The starting design is a minibinder of 94 residues, modelled against an aldolase from Rhodospirillales; the target sequence may be a single domain of that protein. Structures and binding effects alike are computed here, and none has been measured.

Target sequence: MDALQELKEAHENKFKHEQNILFKAKIRRNRLVGLWAGDLMELSKSDAEKYAEELVELHIKDTGRDRLQVKIVDDFNRHGVHKSEHRIERQIQDFMLQAIEAVKNE
Starting binder sequence: SEKKEYRHLAKDFKKLYEGKLQGEYGEKISEKDKKTIEKIVNSKSTENYRDDAQILYKILIKIKEVIDPEDEEVYKDAKDLIKEFEELIKKINQ

Folding the sequences together gives this model.
């Protein structure tokens, strides 16, 4: 096996590892977002946990990037939570950074 | 509840202040206002949330006036937080 083939395999393995980190991080992110949003919507602890599970399931089934934010915005409107789409996006980004660090340290 | 909404807004203000404002605009923020922000956002008690919301709101308006509008993310964050504090204060005053 020549050095070029070994380099190609190393790059492929690194990419797969990074995709696994991102997949795990997005699951953790959606749980964190769900608990945060549930608190703002004044859900009971039990209902906030169910809401977080719903957001995790949205990610597992989701082929589009905007479903998490769209769902949060809609749910906030129904619950009278006044938070702009920009602030919601910022919060999701903050949880993603937090989730990536948590997954990397596992 | 209003108290819970305040708690979240105070956390958001703290993140913006510590993450961007203190470093980038600290020389343009009075020492009195810095001490006031730090006292309120690091407080464990929300008993005075009505007064604290008003105080943070007034300070945030002053800070927005010194933020460079070309610093788009920080300016947008400040502008949006002002709106959220306004909505909370409207609820408090009903």
């Amino acid at each position: 096996m020549d050095a070029l083939q070994e380099l190609k395999e190393a790059h492929e393995n690194k990419f797969k590892h990074e995709q696994n980190i991102l997949f795990k991080a997005k699951i953790r992110r959606n749980r964190l977002v769900g608990l945060w949003a549930g608190d703002l919507m004044e859900l009971s602890k039990s209902d906030a946990e169910k809401y977080a599970e719903e957001l995790v399931e949205l990610h597992i089934k989701d082929t589009g990037r905007d479903r998490l934010q769209v769902k949060i915005v809609d749910d906030f409107n129904r619950h009278g939570v006044h938070k702009s789409e920009h602030r919601i996006e910022r919060q999701i980004q903050d949880f993603m950074l937090q989730a990536i660090e948590a997954v990397k340290n596992e | 509840s209003e108290k819970k909404e305040y708690r979240h807004l105070a956390k958001d203000f703290k993140k913006l202040y510590e993450g961007k404002l203190q470093g980038e605009y600290g020389e343009k923020i009075s020492e009195k206002d810095k001490k006031t922000i730090e006292k309120i956002v690091n407080s464990k008690s929300t008993e005075n949330y009505r007064d604290d919301a008003q105080i943070l709101y007034k300070i945030l308006i002053k800070i927005k006036e010194v933020i460079d509008p070309e610093d788009e993310e920080v300016y947008k964050d400040a502008k949006d937080l002002i709106k959220e504090f306004e909505e909370l204060i409207k609820k408090i005053n009903q």

In its predicted pose, the starting binder meets the target mainly through helix 1 and helix 4. On helix 1, K4 forms salt bridges with D39 and E42 of the target and packs against D39, H8 hydrogen-bonds to D39 and packs on L40, and D12 forms salt bridges with K83 and R87. Just ahead of this helix, the backbone of S1 hydrogen-bonds to E42. On helix 4, E73 pairs with R90, K76 packs on H86, D77 hydrogen-bonds to H86 and pairs with R87 and R90, D80 hydrogen-bonds to S84 and packs on R87, E84 pairs with K83, and E87 packs on H82. The target thus offers an acidic patch (D39, E42) to helix 1 and a largely basic one (K83, R87, R90, with H82 and H86) mostly to helix 4. Each mutant below is built on the best design so far and compared with it.

The first mutant carries K4G/E5K/D80E, and these mutations are thought to leave the binder less able to bind the target. K4 and E5 sit near the start of helix 1, and D80 is on helix 4. K4 pairs with target D39 and E42, E5 has no steady contact, and D80 reaches S84 and R87. The model finds no dependable pose for the mutant, so its new contacts cannot be read. Glycine has no side chain to replace the lysine's positive charge beside two acids, which may contribute. The starting design is retained.

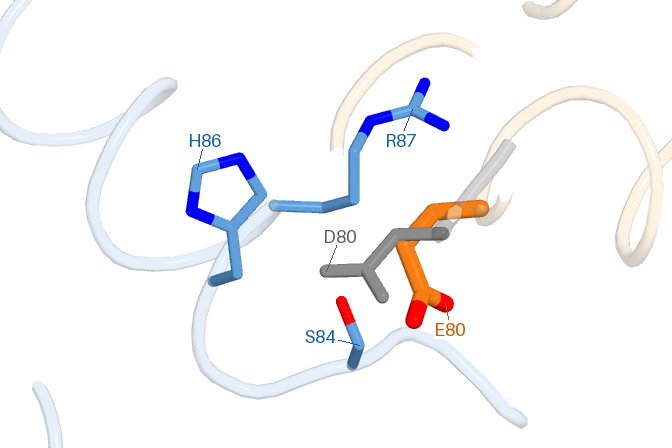
Close-up of D80E, with the old side chain in gray, the new one in orange and target residues S84, H86 and R87 in blue. Throughout, dashed lines are the polar contacts of just the one model drawn; the text follows the consensus of the predictions, so the two can differ.

Next comes E73Q/D80P/E84D, all on helix 4. For this mutant, the predicted binding affinity holds steady. In the best design so far, E73 pairs with target R90, D80 hydrogen-bonds to S84 and packs on R87, and E84 pairs with K83. In the mutant, Q73, P80 and D84 all lack steady target contacts, and the binder adopts a different pose. The listed contacts do not explain how affinity is maintained, so the result says little about these positions in the original pose. With no predicted gain, the starting design still stands.

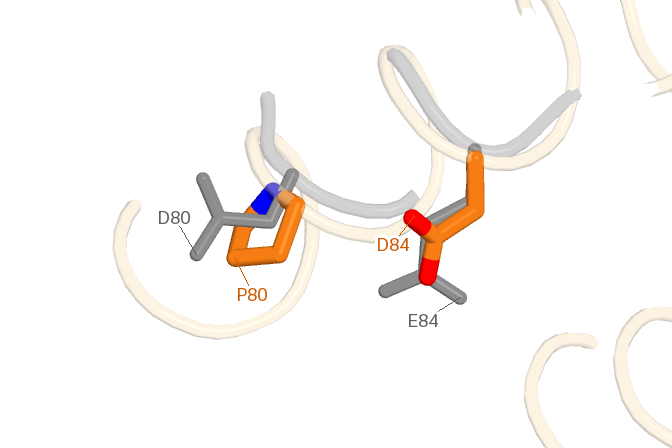
Close-up of E84D and D80P, with the old binder laid onto the new pose and no target residue close enough to be drawn.

The K15H/D77E/E87K mutant changes one residue on helix 1 and two on helix 4. Its affinity for the target relative to the best design so far is predicted to fall. K15 only grazes target Q91 and D94, whereas D77 hydrogen-bonds to H86 and pairs with both R87 and R90, and E87 packs on H82. No reliable placement emerges for the mutant. D77E keeps the negative charge but lengthens the side chain, which may suit this crowded set of partners less well; the other two mutations could matter as much. The starting design remains the reference.

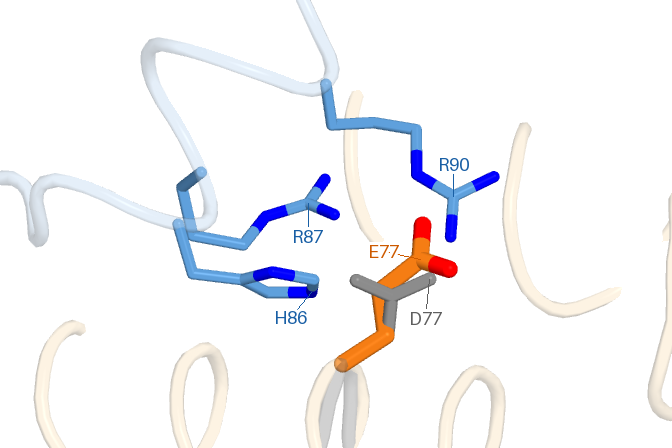
Close-up of D77E, with the variant laid onto the earlier design's pose and target residues H86, R87 and R90 shown.

With E73N/K76L/E84S, three charged residues on helix 4 become neutral. After these mutations, the binder is predicted to bind more loosely. E73 and E84 form salt bridges with target R90 and K83, while K76 packs on H86. The predicted pose is too uncertain to show what the new side chains do. Asparagine and serine cannot supply the negative charges that face R90 and K83, a plausible reason for the decline, although K76L may also contribute. The mutant is set aside.

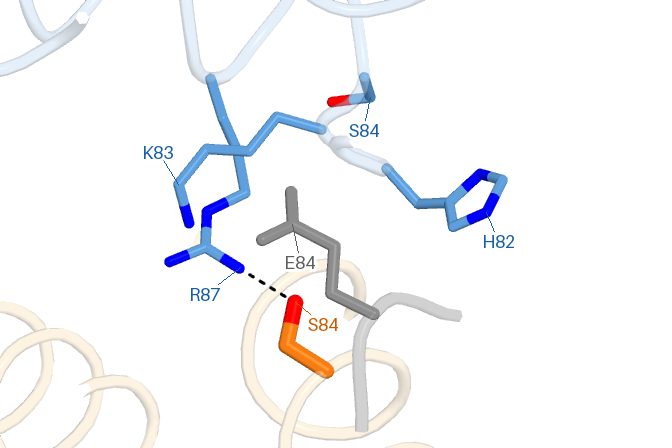
Close-up of E84S, with target residues H82, K83, S84 and R87 shown.

In D12G/E73R/L81V, the first mutation is on helix 1 and the other two are on helix 4. Together they are predicted to compromise affinity for the target. D12 pairs with target K83 and R87, and E73 with R90; L81 makes no steady contact. The mutant's interface cannot be modelled with confidence. Two acids disappear from a basic surface, and the arginine at position 73 would probably repel R90. Nothing here isolates L81V, so its own effect stays open. The starting design is kept.

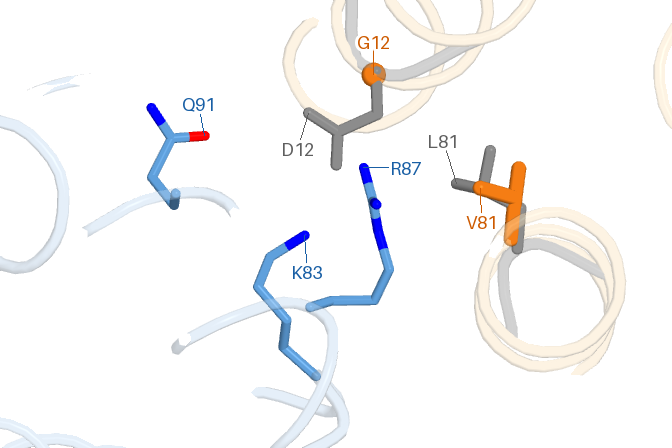
Close-up of D12G and L81V, with the variant laid onto the earlier design's pose and target residues K83, R87 and Q91 shown.

The E5Q/E73D/E84D mutant makes gentler substitutions, and it is thought to be less able to bind the target. E5, on helix 1, has no steady target contact, while E73 and E84 on helix 4 pair with target R90 and K83. Both aspartates preserve the negative charge on a shorter side chain, which may reach those partners less easily. That is only a possibility, because the mutant has no trustworthy pose and the three mutations are not separated. The best design so far is unchanged.

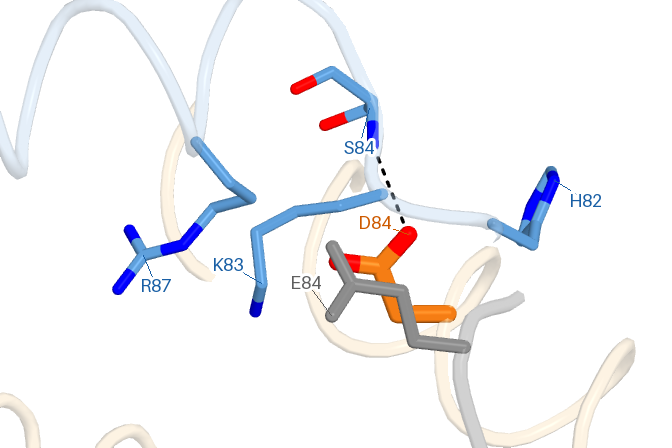
Close-up of E84D, with target residues H82, K83, S84 and R87 shown.

For L9D/K76Y/E87S, the predicted binding affinity declines. L9 is on helix 1 and has no steady contact with the target; K76 and E87 are on helix 4, packing on target H86 and H82. The model does not commit to a position for the mutant. K76Y exchanges a flexible, positively charged chain for a bulky aromatic one, while L9D puts a charge where a greasy side chain was. Either might be harmful, and the contacts do not decide between them. The starting design carries on.

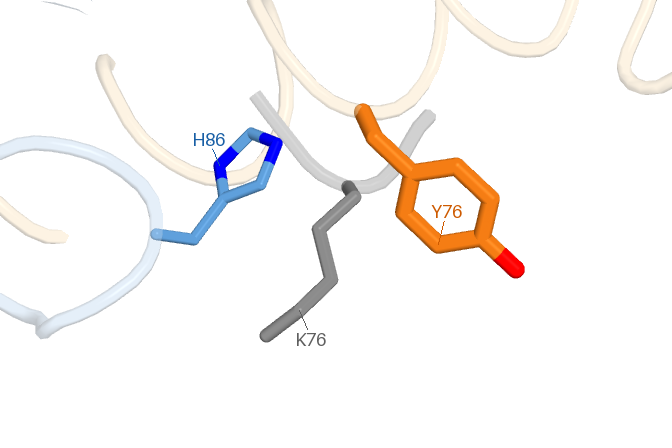
Close-up of K76Y, with target residue H86 shown.

All three mutations in K76R/E84Q/E87F lie on helix 4. Relative to the best design so far, the mutant's predicted affinity for the target falls. K76 packs on target H86, E84 packs on and pairs with K83, and E87 packs on H82. What replaces these contacts is unclear, as the computed pose is unreliable. Glutamine resembles glutamate in size but has no charge to offer K83, which may account for part of the loss. K76R keeps its charge, and its separate effect is unknown. The mutant is not adopted.

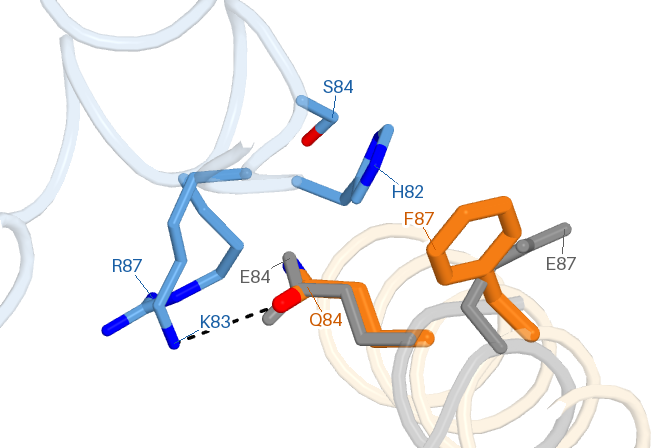
Close-up of E84Q and E87F, with target residues H82, K83, S84 and R87 shown.

The K4E/D80E/E87Y mutant changes both helices, and the model expects it to bind more loosely. K4 on helix 1 pairs with target D39 and E42; on helix 4, D80 contacts S84 and R87, and E87 packs on H82. Again there is no firm pose from which to read the replacements. K4E sets a negative charge against two target acids, so repulsion is a reasonable inference. The shares due to D80E and E87Y cannot be told apart. The starting design remains in place.

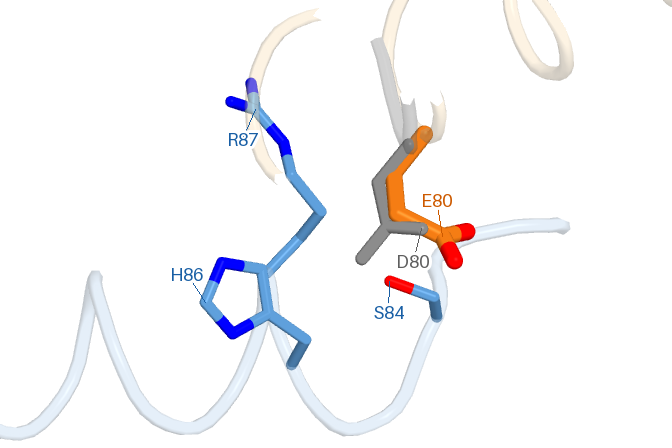
Close-up of D80E, with target residues S84, H86 and R87 shown.

K4A/H8M/D12S alters three contact residues along helix 1. These mutations are predicted to compromise affinity for the target. K4 pairs with target D39 and E42, H8 hydrogen-bonds to D39 and packs on L40, and D12 pairs with K83 and R87. The modelled complex is too uncertain to reveal any substitute contacts. The mutant gives up both charges and the histidine's polar group, which probably weakens this helix's hold, though no single mutation can be blamed. The starting design is still the one to beat.

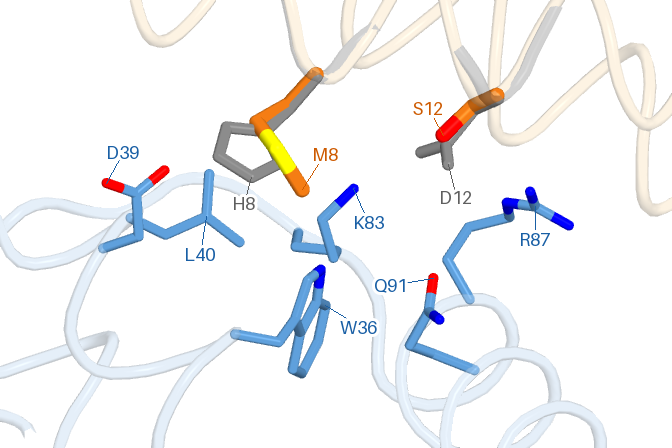
Close-up of H8M and D12S, with the variant laid onto the earlier design's pose and target residues W36, D39, L40, K83, R87 and Q91 shown.

The K4R/E73D/E87L mutant has one mutation on helix 1 and two on helix 4. It is predicted to be better able to bind the target. K4 had paired with target D39 and E42; R4 keeps the D39 salt bridge, adds a hydrogen bond to the backbone of D39, and packs on both acids. D73 retains the salt bridge that E73 made with R90, and L87 still packs on H82, as E87 did. H8 also gains packing on D39. The positively charged arginine suits the acidic patch, a likely part of the gain, but the mutations arrive together. This mutant becomes the best design so far, and all three mutations are carried forward.

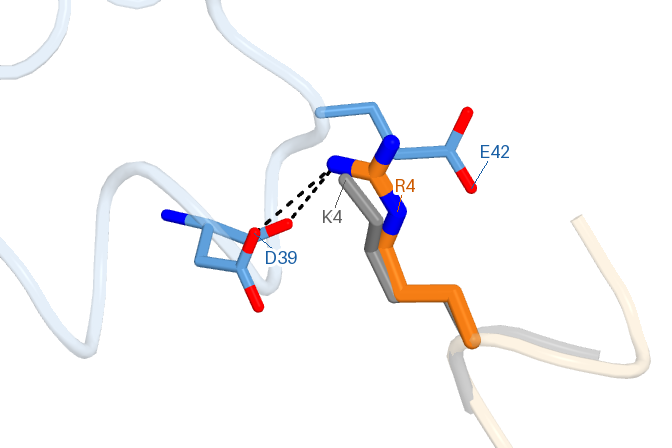
Close-up of K4R, with target residues D39 and E42 shown.

K15F/Y57S/D73E now builds on that design, and its predicted binding affinity declines. K15 on helix 1 hydrogen-bonds to target Q91, whereas F15 only brushes D94. Y57 on helix 3 has no steady target contact, and neither does S57. On helix 4, D73 loses its salt bridge with R90 when it becomes E73, which makes only slight contact with H86. R7 gains a salt bridge with D39, but L87 no longer packs on H82. Phenylalanine cannot replace lysine's polar contact, one likely contributor among several. The K4R/E73D/E87L design stays ahead.

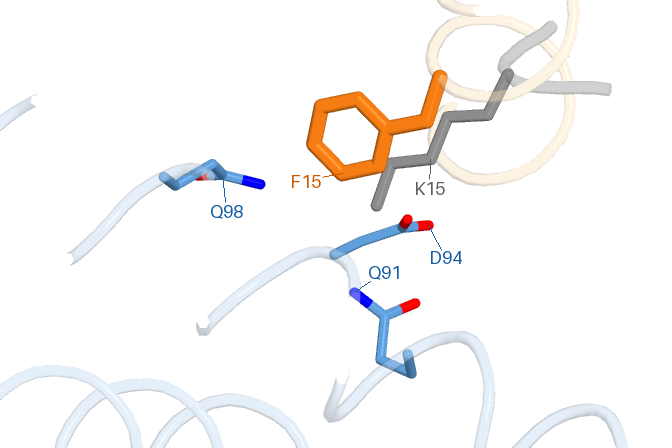
Close-up of K15F, with target residues Q91, D94 and Q98 shown.

In R4Q/K76E/D80L, one mutation is on helix 1 and two are on helix 4. Affinity for the target relative to the best design so far is predicted to fall sharply. R4 pairs with target D39, hydrogen-bonds to its backbone, and packs on D39 and E42; K76 packs on H86; D80 hydrogen-bonds to S84 and packs on R87. The mutant yields no dependable pose. Loss of the arginine's positive charge beside D39 and E42 may be costly, but the other mutations also alter charge at the interface. The previous best is retained.

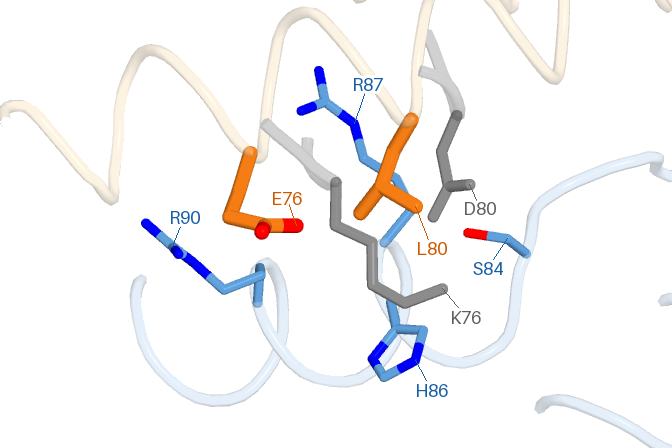
Close-up of D80L and K76E, with target residues S84, H86, R87 and R90 shown.

The next mutant, K15Y/L16I/I59E, changes two neighbors on helix 1 and one residue on helix 3. With these mutations, the binder is predicted to bind more loosely. K15 had hydrogen-bonded to target Q91; as the pose shifts, Y15 packs on W36 and L40 and hydrogen-bonds to D39. L16 had no steady contact, but I16 packs on R87. Position 59 has none before or after. R4 trades its salt bridge with D39 for one with E42 and gains a hydrogen bond to the backbone of H79, while R7 also pairs with E42. The backbone bond from S1 to E42 is lost. The contacts do not clearly explain the decline, since several are gained. The best design so far does not change.

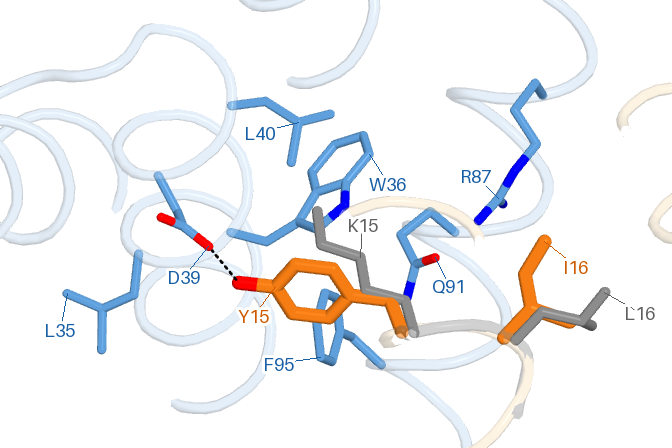
Close-up of K15Y and L16I, with the old binder laid onto the new pose and target residues L35, W36, D39, L40, R87, Q91 and F95 shown.

R4N/V74L/L81V has one mutation on helix 1 and two on helix 4. The combination is predicted to boost affinity for the target by a large margin. R4 had a salt bridge with D39; N4 gives that up, keeps a hydrogen bond to the D39 backbone, and gains one to E42. Position 74 has no steady target contact before or after, while V81 packs on R87, which L81 did not. Elsewhere, D73 packs on H86 and its backbone hydrogen-bonds there, and D77 packs on R90. Asparagine is small and polar, so it can plausibly serve this acidic patch without a charge. The credit cannot be divided among the mutations. All three join the best design so far.

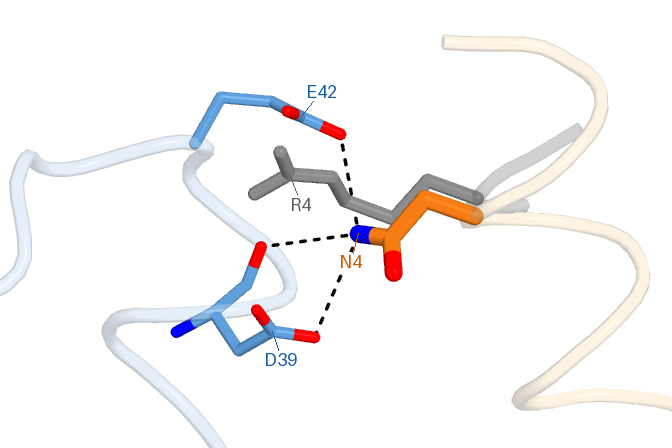
Close-up of R4N, with target residues D39 and E42 shown.

With H8M/I29L/D73E, the binder is predicted to be much less able to bind the target. H8 on helix 1 hydrogen-bonds to target D39 and packs on D39 and L40. I29, in a loop, has no steady contact, and D73 on helix 4 packs on H86 and forms a backbone hydrogen bond to it. The replacements have no confidently modelled positions. Methionine could still pack but lacks histidine's hydrogen-bonding group, which may explain some of the loss; D73E may add to it. The design with N4 is kept.

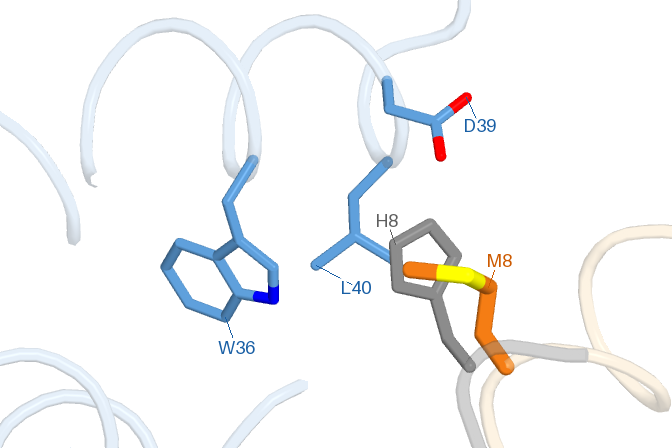
Close-up of H8M, with target residues W36, D39 and L40 shown.

N4R/K15F/D73E places two mutations on helix 1 and one on helix 4. For this mutant, the predicted binding affinity declines markedly. N4 had hydrogen bonds to the D39 backbone and to E42; R4 instead pairs with D39 and packs on both target acids. F15 packs on D94, where K15 had only grazed Q91 and D94. E73 barely reaches H86, losing the packing and backbone hydrogen bond of D73. D77 now packs on H86 rather than R90, and E84 loses its packing on K83. The salt bridge at position 4 evidently does not make up for the other changes in this model, but no mutation is isolated. N4, K15 and D73 remain.

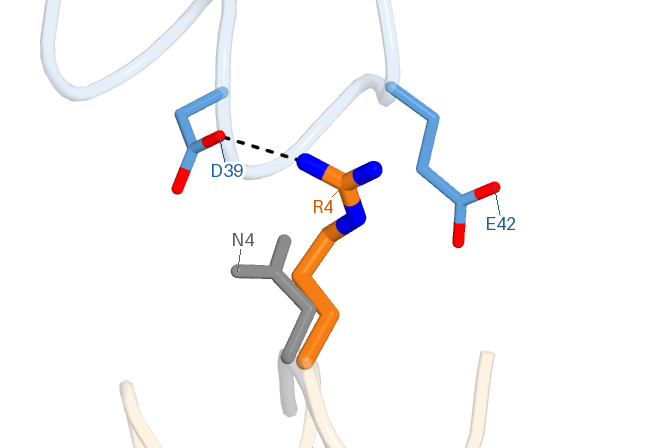
Close-up of N4R, with target residues D39 and E42 shown.

The S1N/N4Y/L87S mutant changes the loop before helix 1, helix 1 itself and helix 4. Its affinity for the target relative to the best design so far is predicted to fall by a wide margin. The backbone of S1 hydrogen-bonds to target E42, N4 hydrogen-bonds to the D39 backbone and to E42, and L87 packs on H82. The mutant's arrangement at the target is unresolved. Tyrosine is much larger than asparagine and may crowd this polar site, while L87S removes greasy bulk beside H82. The best design so far is untouched.

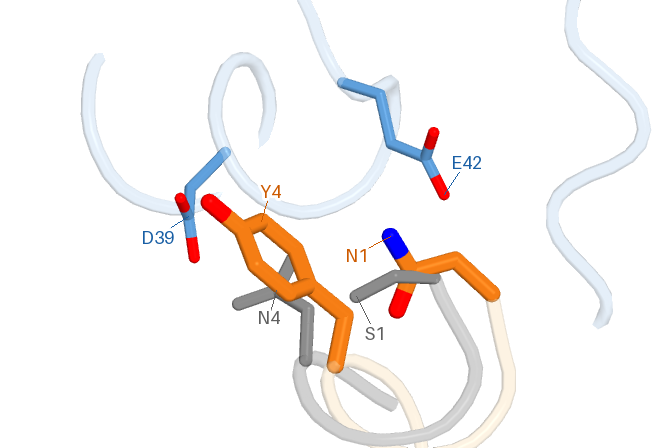
Close-up of N4Y and S1N, with target residues D39 and E42 shown.

In H8E/D80N/L87A, one mutation is on helix 1 and two are on helix 4. After these mutations, the binder is predicted to bind far more loosely. H8 hydrogen-bonds to target D39 and packs on D39 and L40, D80 hydrogen-bonds to S84 and packs on R87, and L87 packs on H82. No convincing pose shows what follows. H8E brings a negative charge up to D39, where repulsion is likely, though D80N and L87A may also weaken the interface. The mutant is rejected.

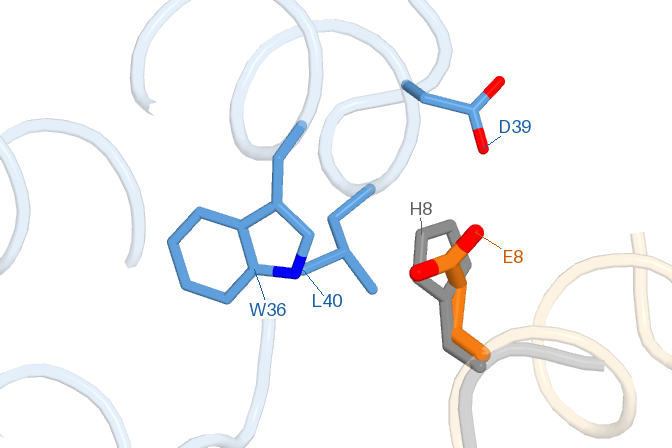
Close-up of H8E, with the variant laid onto the earlier design's pose and target residues W36, D39 and L40 shown.

The best design overall is therefore the one that entered with R4N/V74L/L81V. Relative to the starting binder it carries K4N, E73D, V74L, L81V and E87L, and its predicted affinity is far higher.

Final binder sequence: SEKNEYRHLAKDFKKLYEGKLQGEYGEKISEKDKKTIEKIVNSKSTENYRDDAQILYKILIKIKEVIDPEDEDLYKDAKDVIKEFELLIKKINQ

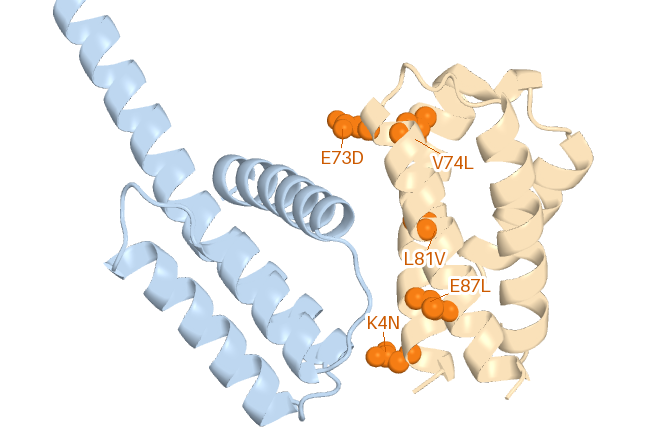
The whole final complex, with the target in pale blue, the binder in pale orange and the side chains that differ from the start as orange spheres.

The predictions favor a binder that matches the target's two charged patches. Facing D39 and E42, position 4 does best with a small polar asparagine. Lysine and arginine also make contacts there, but glycine, alanine, glutamate, glutamine and tyrosine all appear in weaker mutants. H8 is best kept for its contacts with D39 and L40, since both methionine and glutamate accompany losses.

Against K83, R87 and R90, the predictions favor acids at positions 12, 77, 80 and 84. Their length may matter too: D77E and D80E occur only in weaker mutants, and E84D never accompanies a gain. D80P appears in a mutant that holds steady, but only in a different pose. At position 73, aspartate is favored in the improved designs, although E73D also occurs in one weaker mutant. K76 is best left as lysine beside H86, and a leucine at position 87 suits H82 better than the smaller serine or alanine appear to. V81 gains contact with R87 in the best design, but L81V also occurs in a weaker mutant, so its value depends on context or remains unproven.

The main things to avoid are acids facing D39 and E42, loss of acids facing the basic patch, and aromatic replacements for K15. Almost every mutation was tried in company, so these are leanings, not isolated effects.